# Fitting a minibinder to Staphylococcus aureus SAS2572

A methionine in a loop of the target, the UPF0312 protein SAS2572 from Staphylococcus aureus, lies against both the first and third helices of an 89-residue minibinder. Every structure and outcome here comes from computation, and none has been measured.

Target sequence: MTNFTFDGAHSSLEFQIKHLMVSKVKGSFDQFDVAVEGDINDFSTLKATATIIPSSINTKNEARDNHLKSGDFFGTDEFDKITFVTKSVSESKVVGDLTIKGITNEETFDVEFNGVSKNPMDGSQVTGVIVTGTINRENYGINFNQALETGGVMLGKDVKFEASAEFSISE

Starting binder: SLENMNPEQQARHYDILEMLWKLWFLSYQLRETLAAEETAGTRARAAELRAQMREAHEDLMAAAEALLEELGGDREVEELMALSRQLMQ

Backbone model:
């Protein structure tokens, strides 16, 4: 069994969504954590839980961030966590249950495993993974009602993300 | 289209988008205020929000019209203007 310690300082969760087909709204969730159990030498043993704090959303625009935290979007006063719980992990794919706004859907995301780096002086080890995917926001109740949905509209339905997670590991 | 804009025009396009987000958030706040029990306080808040929305809309339209004139037309800038008008309805 491998002991995994999440390194938030060297980790990131970034997303983008299309605006009017050519512009993009880009942002990050500045607070998230990933807990991992299992043996790093056998991916079939790995179980991970990611917990994202949606009120940590940062698009570098205060009015936009406040709106994204409101009931039009994440409703962070009522729903203070986004979670992803893995069912199956490999070097190239992860399948799991994503919960946003209390709605759970199974998602499959791409994985890029960065290997294990070992410091020969003290034996300390670091590993990391890049996870990418696309989420349809409407499957989680993040909708725009009324006149703003004319012809598809201010924001695209698909949200692309890249999560880079780094861990210190030991056995 | 951002590809037809120089860096200064691209910055102005993003500024217009930020104005639209501000207007959109004000419209959310107005909807929340109007959904609450009507009091002298919520009526005053709604009036304040409508005034802020008018100012944001006018600022957006002025910036967008200036950019559109420089570009000789641009579908995306026109769509931002149309969305701003929809938020004011």
């Amino acid at each position: 069994m491998t002991n995994f310690t999440f390194d938030g300082a060297h980790s990131s969760l970034e997303f983008q969504i299309k605006h009017l087909m050519v512009s993009k709204v880009k942002g990050s969730f500045d607070q998230f954590d990933v807990a991992v159990e299992g043996d790093i030498n056998d991916f079939s043993t790995l179980k991970a839980t990611a917990t994202i704090i949606p009120s940590s959303i940062n698009t570098k625009n205060e009015a936009r961030d406040n709106h994204l935290k409101s009931g039009d979007f994440f409703g962070t006063d009522e729903f203070d966590k986004i979670t992803f719980v893995t069912k199956s992990v490999s070097e190239s794919k992860v399948v799991g249950d994503l919960t946003i706004k209390g709605i759970t859907n199974e998602e499959t995301f791409d994985v890029e495993f960065n290997g294990v780096s070992k410091n020969p002086m003290d034996g300390s080890q670091v590993t990391g993974v890049i996870v990418t995917g696309t989420i349809n926001r409407e499957n989680y109740g993040i909708n725009f009602n009324q006149a703003l949905e004319t012809g598809g509209v201010m924001l695209g339905k698909d949200v692309k993300f890249e999560a880079s997670a780094e861990f210190s590991i030991s056995e | 289209s951002l590809e037809n804009m120089n860096p200064e025009q691209q910055a102005r396009h993003y500024d217009i988008l930020e104005m639209l987000w501000k207007l959109w958030f004000l419209s959310y706040q107005l909807r929340e205020t109007l959904a609450a029990e009507e009091t002298a306080g919520t009526r005053a808040r709604a009036a304040e929000l409508r005034a802020q929305m008018r100012e944001a809309h006018e600022d957006l339209m002025a910036a967008a019209e200036a950019l559109l004139e420089e570009l000789g037309g641009d579908r995306e800038v026109e769509e931002l203007m149309a969305l701003s008008r929809q938020l004011m309805q």

That methionine is the target's Met154. Each design below mutates the parent sequence, meaning the best binder so far.

## Hydrophobic loops and the Asp72 edge

Q: Binder Leu80, in helix 3, rests against target His19 and Leu20. Would you estimate that Leu80Ile improves, impairs or maintains binding?

A: It likely maintains binding, and the parent sequence stays. Isoleucine keeps target Leu20 but leaves His19, which binder Trp21 now touches. Either hydrophobic shape seems to serve.

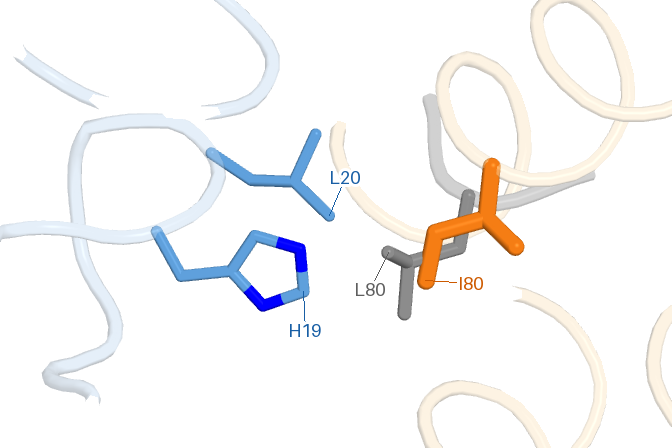
Leu80Ile beside target His19 and Leu20, with the old side chain gray, the new one orange and target residues blue. Throughout, dashed lines are the polar contacts of just the one model drawn; the discussion ignores those that don't recur across predictions.

Q: Binder Tyr28, in helix 1, lies against target His67, Ser70 and Asp72. Does the Tyr28Leu design still hold onto the target as well as before?

A: No, it is predicted to hold on less well, so tyrosine stays. No reliable bound arrangement emerges, leaving no contacts to explain the loss.

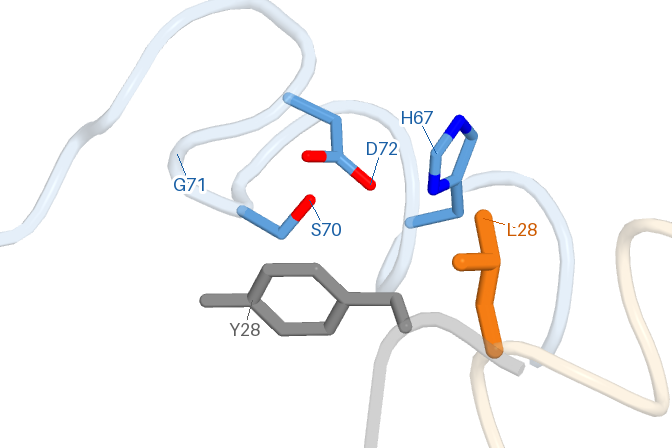
Tyr28Leu with target His67, Ser70, Gly71 and Asp72.

Q: Near the end of helix 3, binder Leu87 touches target Leu148. Would Leu87Tyr hurt the binder's grip?

A: Yes, predicted binding weakens greatly, and the mutation is dropped. The binder's placement becomes uncertain, so it is only a guess that the bulky ring lacks room.

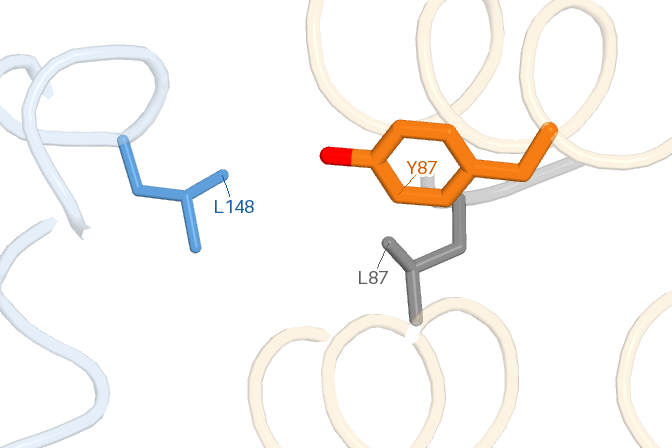
Leu87Tyr with target Leu148.

Q: Tyr28Thr puts a small, branched side chain where the binder's ring meets target His67, Ser70 and Asp72. Does it give better affinity than the parent sequence has?

A: No, predicted affinity is about equal, and tyrosine is retained. The binder shifts, bringing Thr28 against target Phe144 and letting binder Trp21 hydrogen-bond to target His67, while some other helix 1 packing is lost. The new fit may compensate for the missing ring.

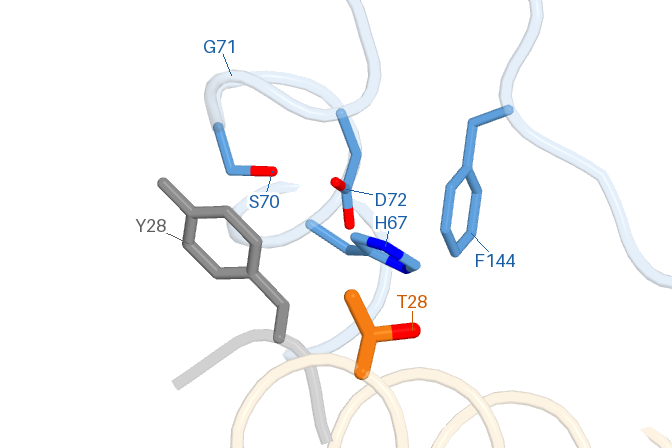
Tyr28Thr with target His67, Ser70, Gly71, Asp72 and Phe144.

Q: Binder Arg31, in helix 1, forms a salt bridge with target Asp72. Is Arg31His likely to improve, impair or maintain binding?

A: It likely impairs binding, so arginine stays. The modelled complex is too uncertain to read, but histidine, shorter and mostly uncharged, would probably be a poor partner for the aspartate.

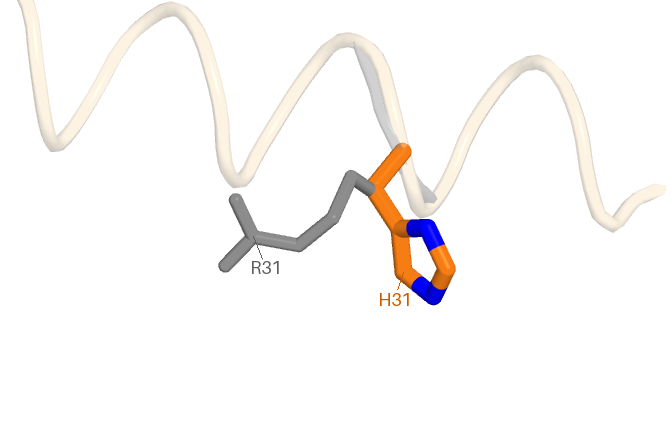
Arg31His, with the parent binder laid onto the new pose.

## Helix 3 near Leu148, and the ring on helix 1

Q: Binder Glu79, in helix 3, only grazes target Leu20. Does the Glu79Leu design hold on as well as the parent sequence?

A: Yes, and it is predicted to hold far better, making it the new parent sequence. Leu79 merely brushes target Leu148, so direct packing hardly explains the gain. Elsewhere, binder Trp21 and Trp24 gain hydrogen bonds to target His19 and Gln146 respectively, though some packing is lost. Removing a charge beside the target's leucines may help the surfaces settle together, since stripping water from a carboxylate is costly.

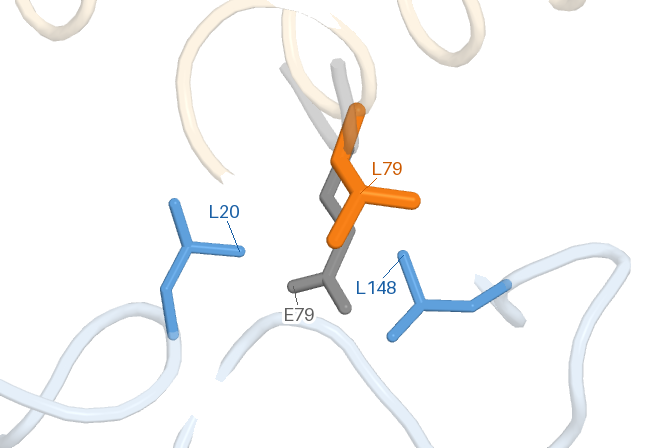
Glu79Leu with target Leu20 and Leu148.

Q: Binder Ala82, a turn further along helix 3, has no steady contact with the target. Would Ala82Glu loosen the binder's grip?

A: Yes, binding is expected to weaken, and alanine stays. The glutamate reaches target Leu148 and Glu149 and hydrogen-bonds to the latter's backbone, but this brings negative charges close together. Repulsion may outweigh the added contacts, and binder Glu18 also loses its polar links to target Asn61 and Arg64.

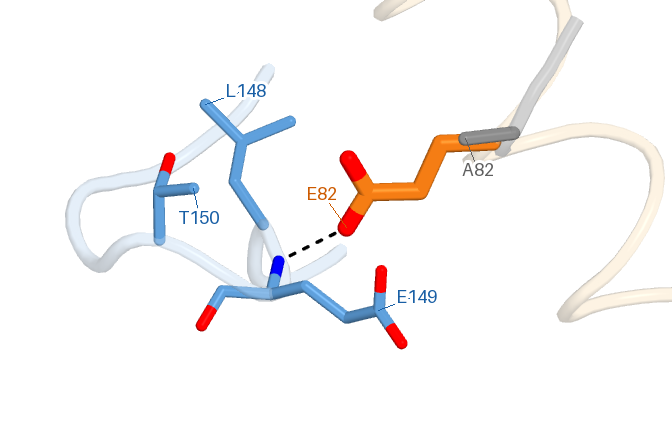
Ala82Glu with target Leu148, Glu149 and Thr150.

Q: Binder Tyr28 now lies along target Ser70, Gly71 and Asp72, hydrogen-bonding to the Gly71 backbone. Does Tyr28Ser offer better affinity than the parent sequence?

A: No, computed affinity is poorer, and the mutation is set aside. Serine only skims target His67, Ser70 and Asp72. It seems too short to replace the ring, and it finds no substitute contact like the one threonine makes with target Phe144.

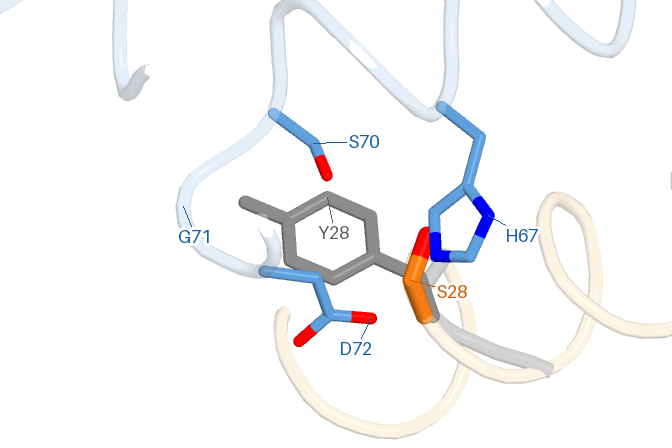
Tyr28Ser with target His67, Ser70, Gly71 and Asp72.

Q: Binder Arg75, in helix 3, makes no consistent target contact. Do you expect Arg75Glu to improve, impair or maintain binding?

A: It likely impairs binding severely, so arginine remains. Glu75 touches target Met21, while binder Trp21 loses its packing against target His19, Leu68 and Leu155. The local contact does not explain so large a drop. Reversing the charge may be unfavorable against a target that is acidic overall.

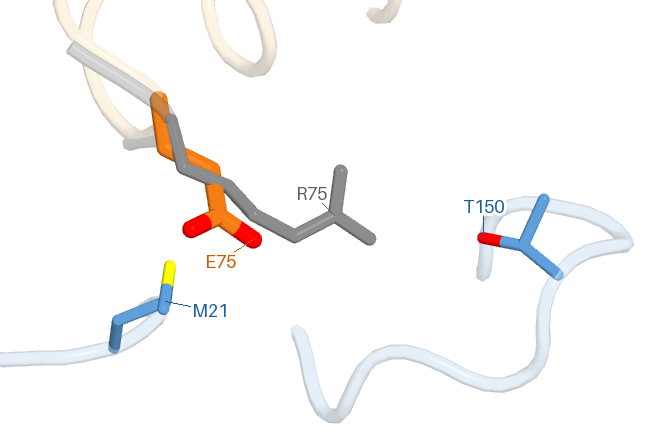
Arg75Glu with target Met21 and Thr150.

## Early helix 1 and the Gln146 loop

Q: Binder Glu18, in helix 1, touches and hydrogen-bonds to target Asn61 and forms a salt bridge with target Arg64. Does Glu18Asn raise affinity above that of the parent sequence?

A: Yes, predicted affinity is slightly better, and the mutation joins Glu79Leu in the parent sequence. Asparagine still rests on Asn61 and now hydrogen-bonds to Arg64. A compact, neutral amide apparently suits this polar patch at least as well as a charge does.

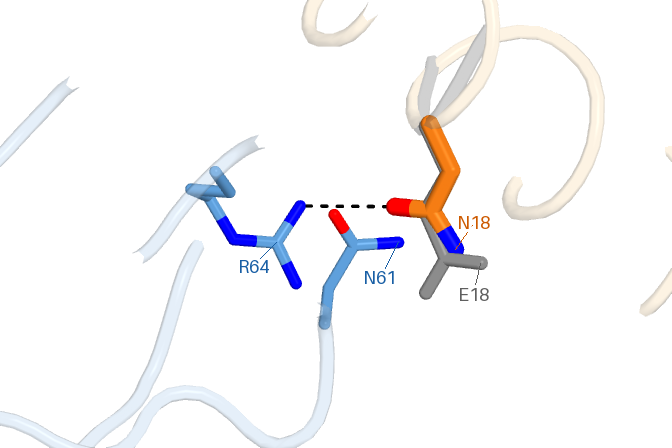
Glu18Asn with target Asn61 and Arg64.

Q: Binder Leu83, in helix 3, contacts target Gln146, Leu148 and Met154, and its backbone hydrogen-bonds to Gln146. Would Leu83Thr hurt the grip?

A: No, modelled binding holds steady, and the parent sequence is unchanged. Threonine gives up Leu148 but keeps the backbone bond and the other packing, suggesting that leucine's full bulk is unnecessary.

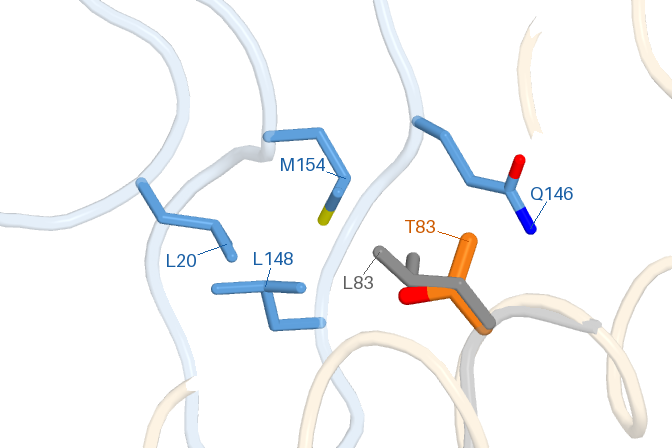
Leu83Thr with target Leu20, Gln146, Leu148 and Met154.

Q: Binder Leu87 now leans on target Gln146. Does the Leu87Val design still hold on as well as before?

A: Yes, just as well by prediction, though it is not carried forward. Valine scarcely reaches Gln146, so that contact probably contributes little. This position seems to accept a smaller side chain more readily than a large ring.

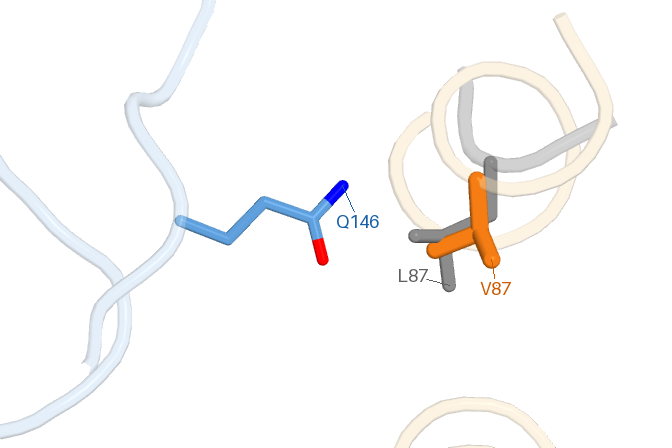
Leu87Val with target Gln146.

Q: Binder Tyr14, in helix 1, sits against Ser23 in a target strand. Would you judge that Tyr14Ser improves, impairs or maintains binding?

A: It likely impairs binding slightly, and tyrosine is kept. The new serine has no lasting target contact, binder His13 loses its hydrogen bond to Ser23, and binder Leu2 leaves target Val22. The ring may help steady this edge of the interface.

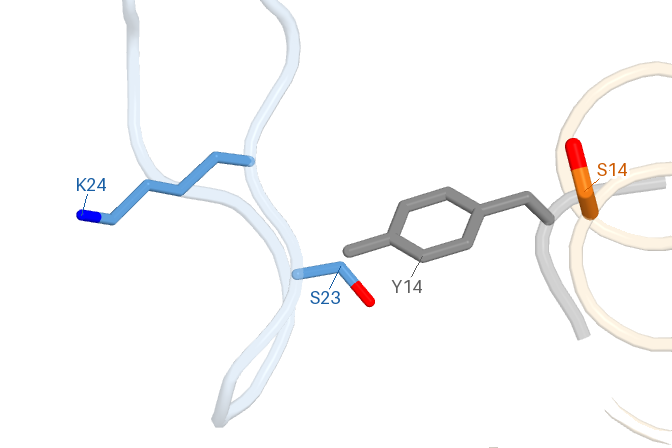
Tyr14Ser with target Ser23 and Lys24.

Q: Leu83Gln places a long polar side chain where the binder's leucine meets target Gln146, Leu148 and Met154. Does this design keep as good a hold as the parent sequence?

A: No, its predicted hold is weaker, and it is not adopted. Glutamine touches Gln146 and Met154 and hydrogen-bonds to Gln146, but the bond from its own backbone is gone, as is the one from binder Trp24 to Gln146. The new amide may compete with a more favorable bonding arrangement.

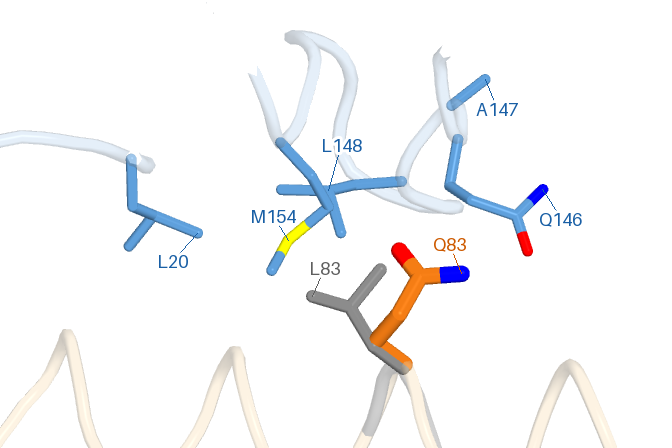
Leu83Gln with target Leu20, Gln146, Ala147, Leu148 and Met154.

Q: Leu83Ala trims the same binder side chain, which touches target Gln146, Leu148 and Met154, to a methyl group. Would that hurt the grip?

A: No, it is predicted to improve it, and this design becomes the parent sequence. Alanine keeps the backbone bond to Gln146 and the contact with Met154. No new contact accounts for the gain, but a small, helix-favoring residue may sit more comfortably against the loop than leucine, threonine or glutamine.

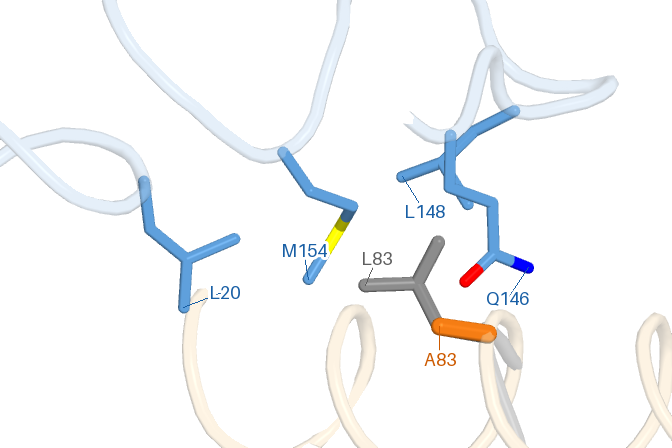
Leu83Ala with target Leu20, Gln146, Leu148 and Met154.

## The whole interface

The best design overall is Glu18Asn/Glu79Leu/Leu83Ala, predicted to bind far better than the start.

Final binder: SLENMNPEQQARHYDILNMLWKLWFLSYQLRETLAAEETAGTRARAAELRAQMREAHEDLMAAAEALLEELGGDREVELLMAASRQLMQ

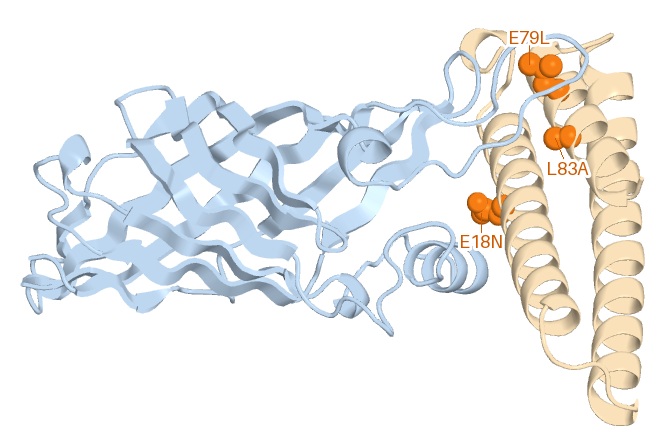
The final complex, with the target pale blue, the binder pale orange and side chains that differ from the start as orange spheres.

In the modelled complex, the binder's helix 1 aromatics form the center. Trp21 nestles among target His19, Arg64, His67, Leu68, Phe73 and Leu155, Trp24 reaches target Phe144, Gln146 and Met154, and Phe25 covers target Asn66 and His67. These positions are never mutated, so their importance is inferred from contacts alone. Around them, the predictions favor a binder with tyrosine at 14, asparagine narrowly over glutamate at 18, and arginine at 31 to pair with target Asp72. Tyrosine suits position 28, where only threonine, in a shifted pose, matches it among the replacements tried.

On the binder's helix 3, the predictions favor arginine at 75, hydrophobic leucine at 79, small alanines at 82 and 83, and medium-sized aliphatic side chains at 80 and 87. They argue against glutamate at 75, 79 or 82, glutamine at 83 and a bulky tyrosine at 87.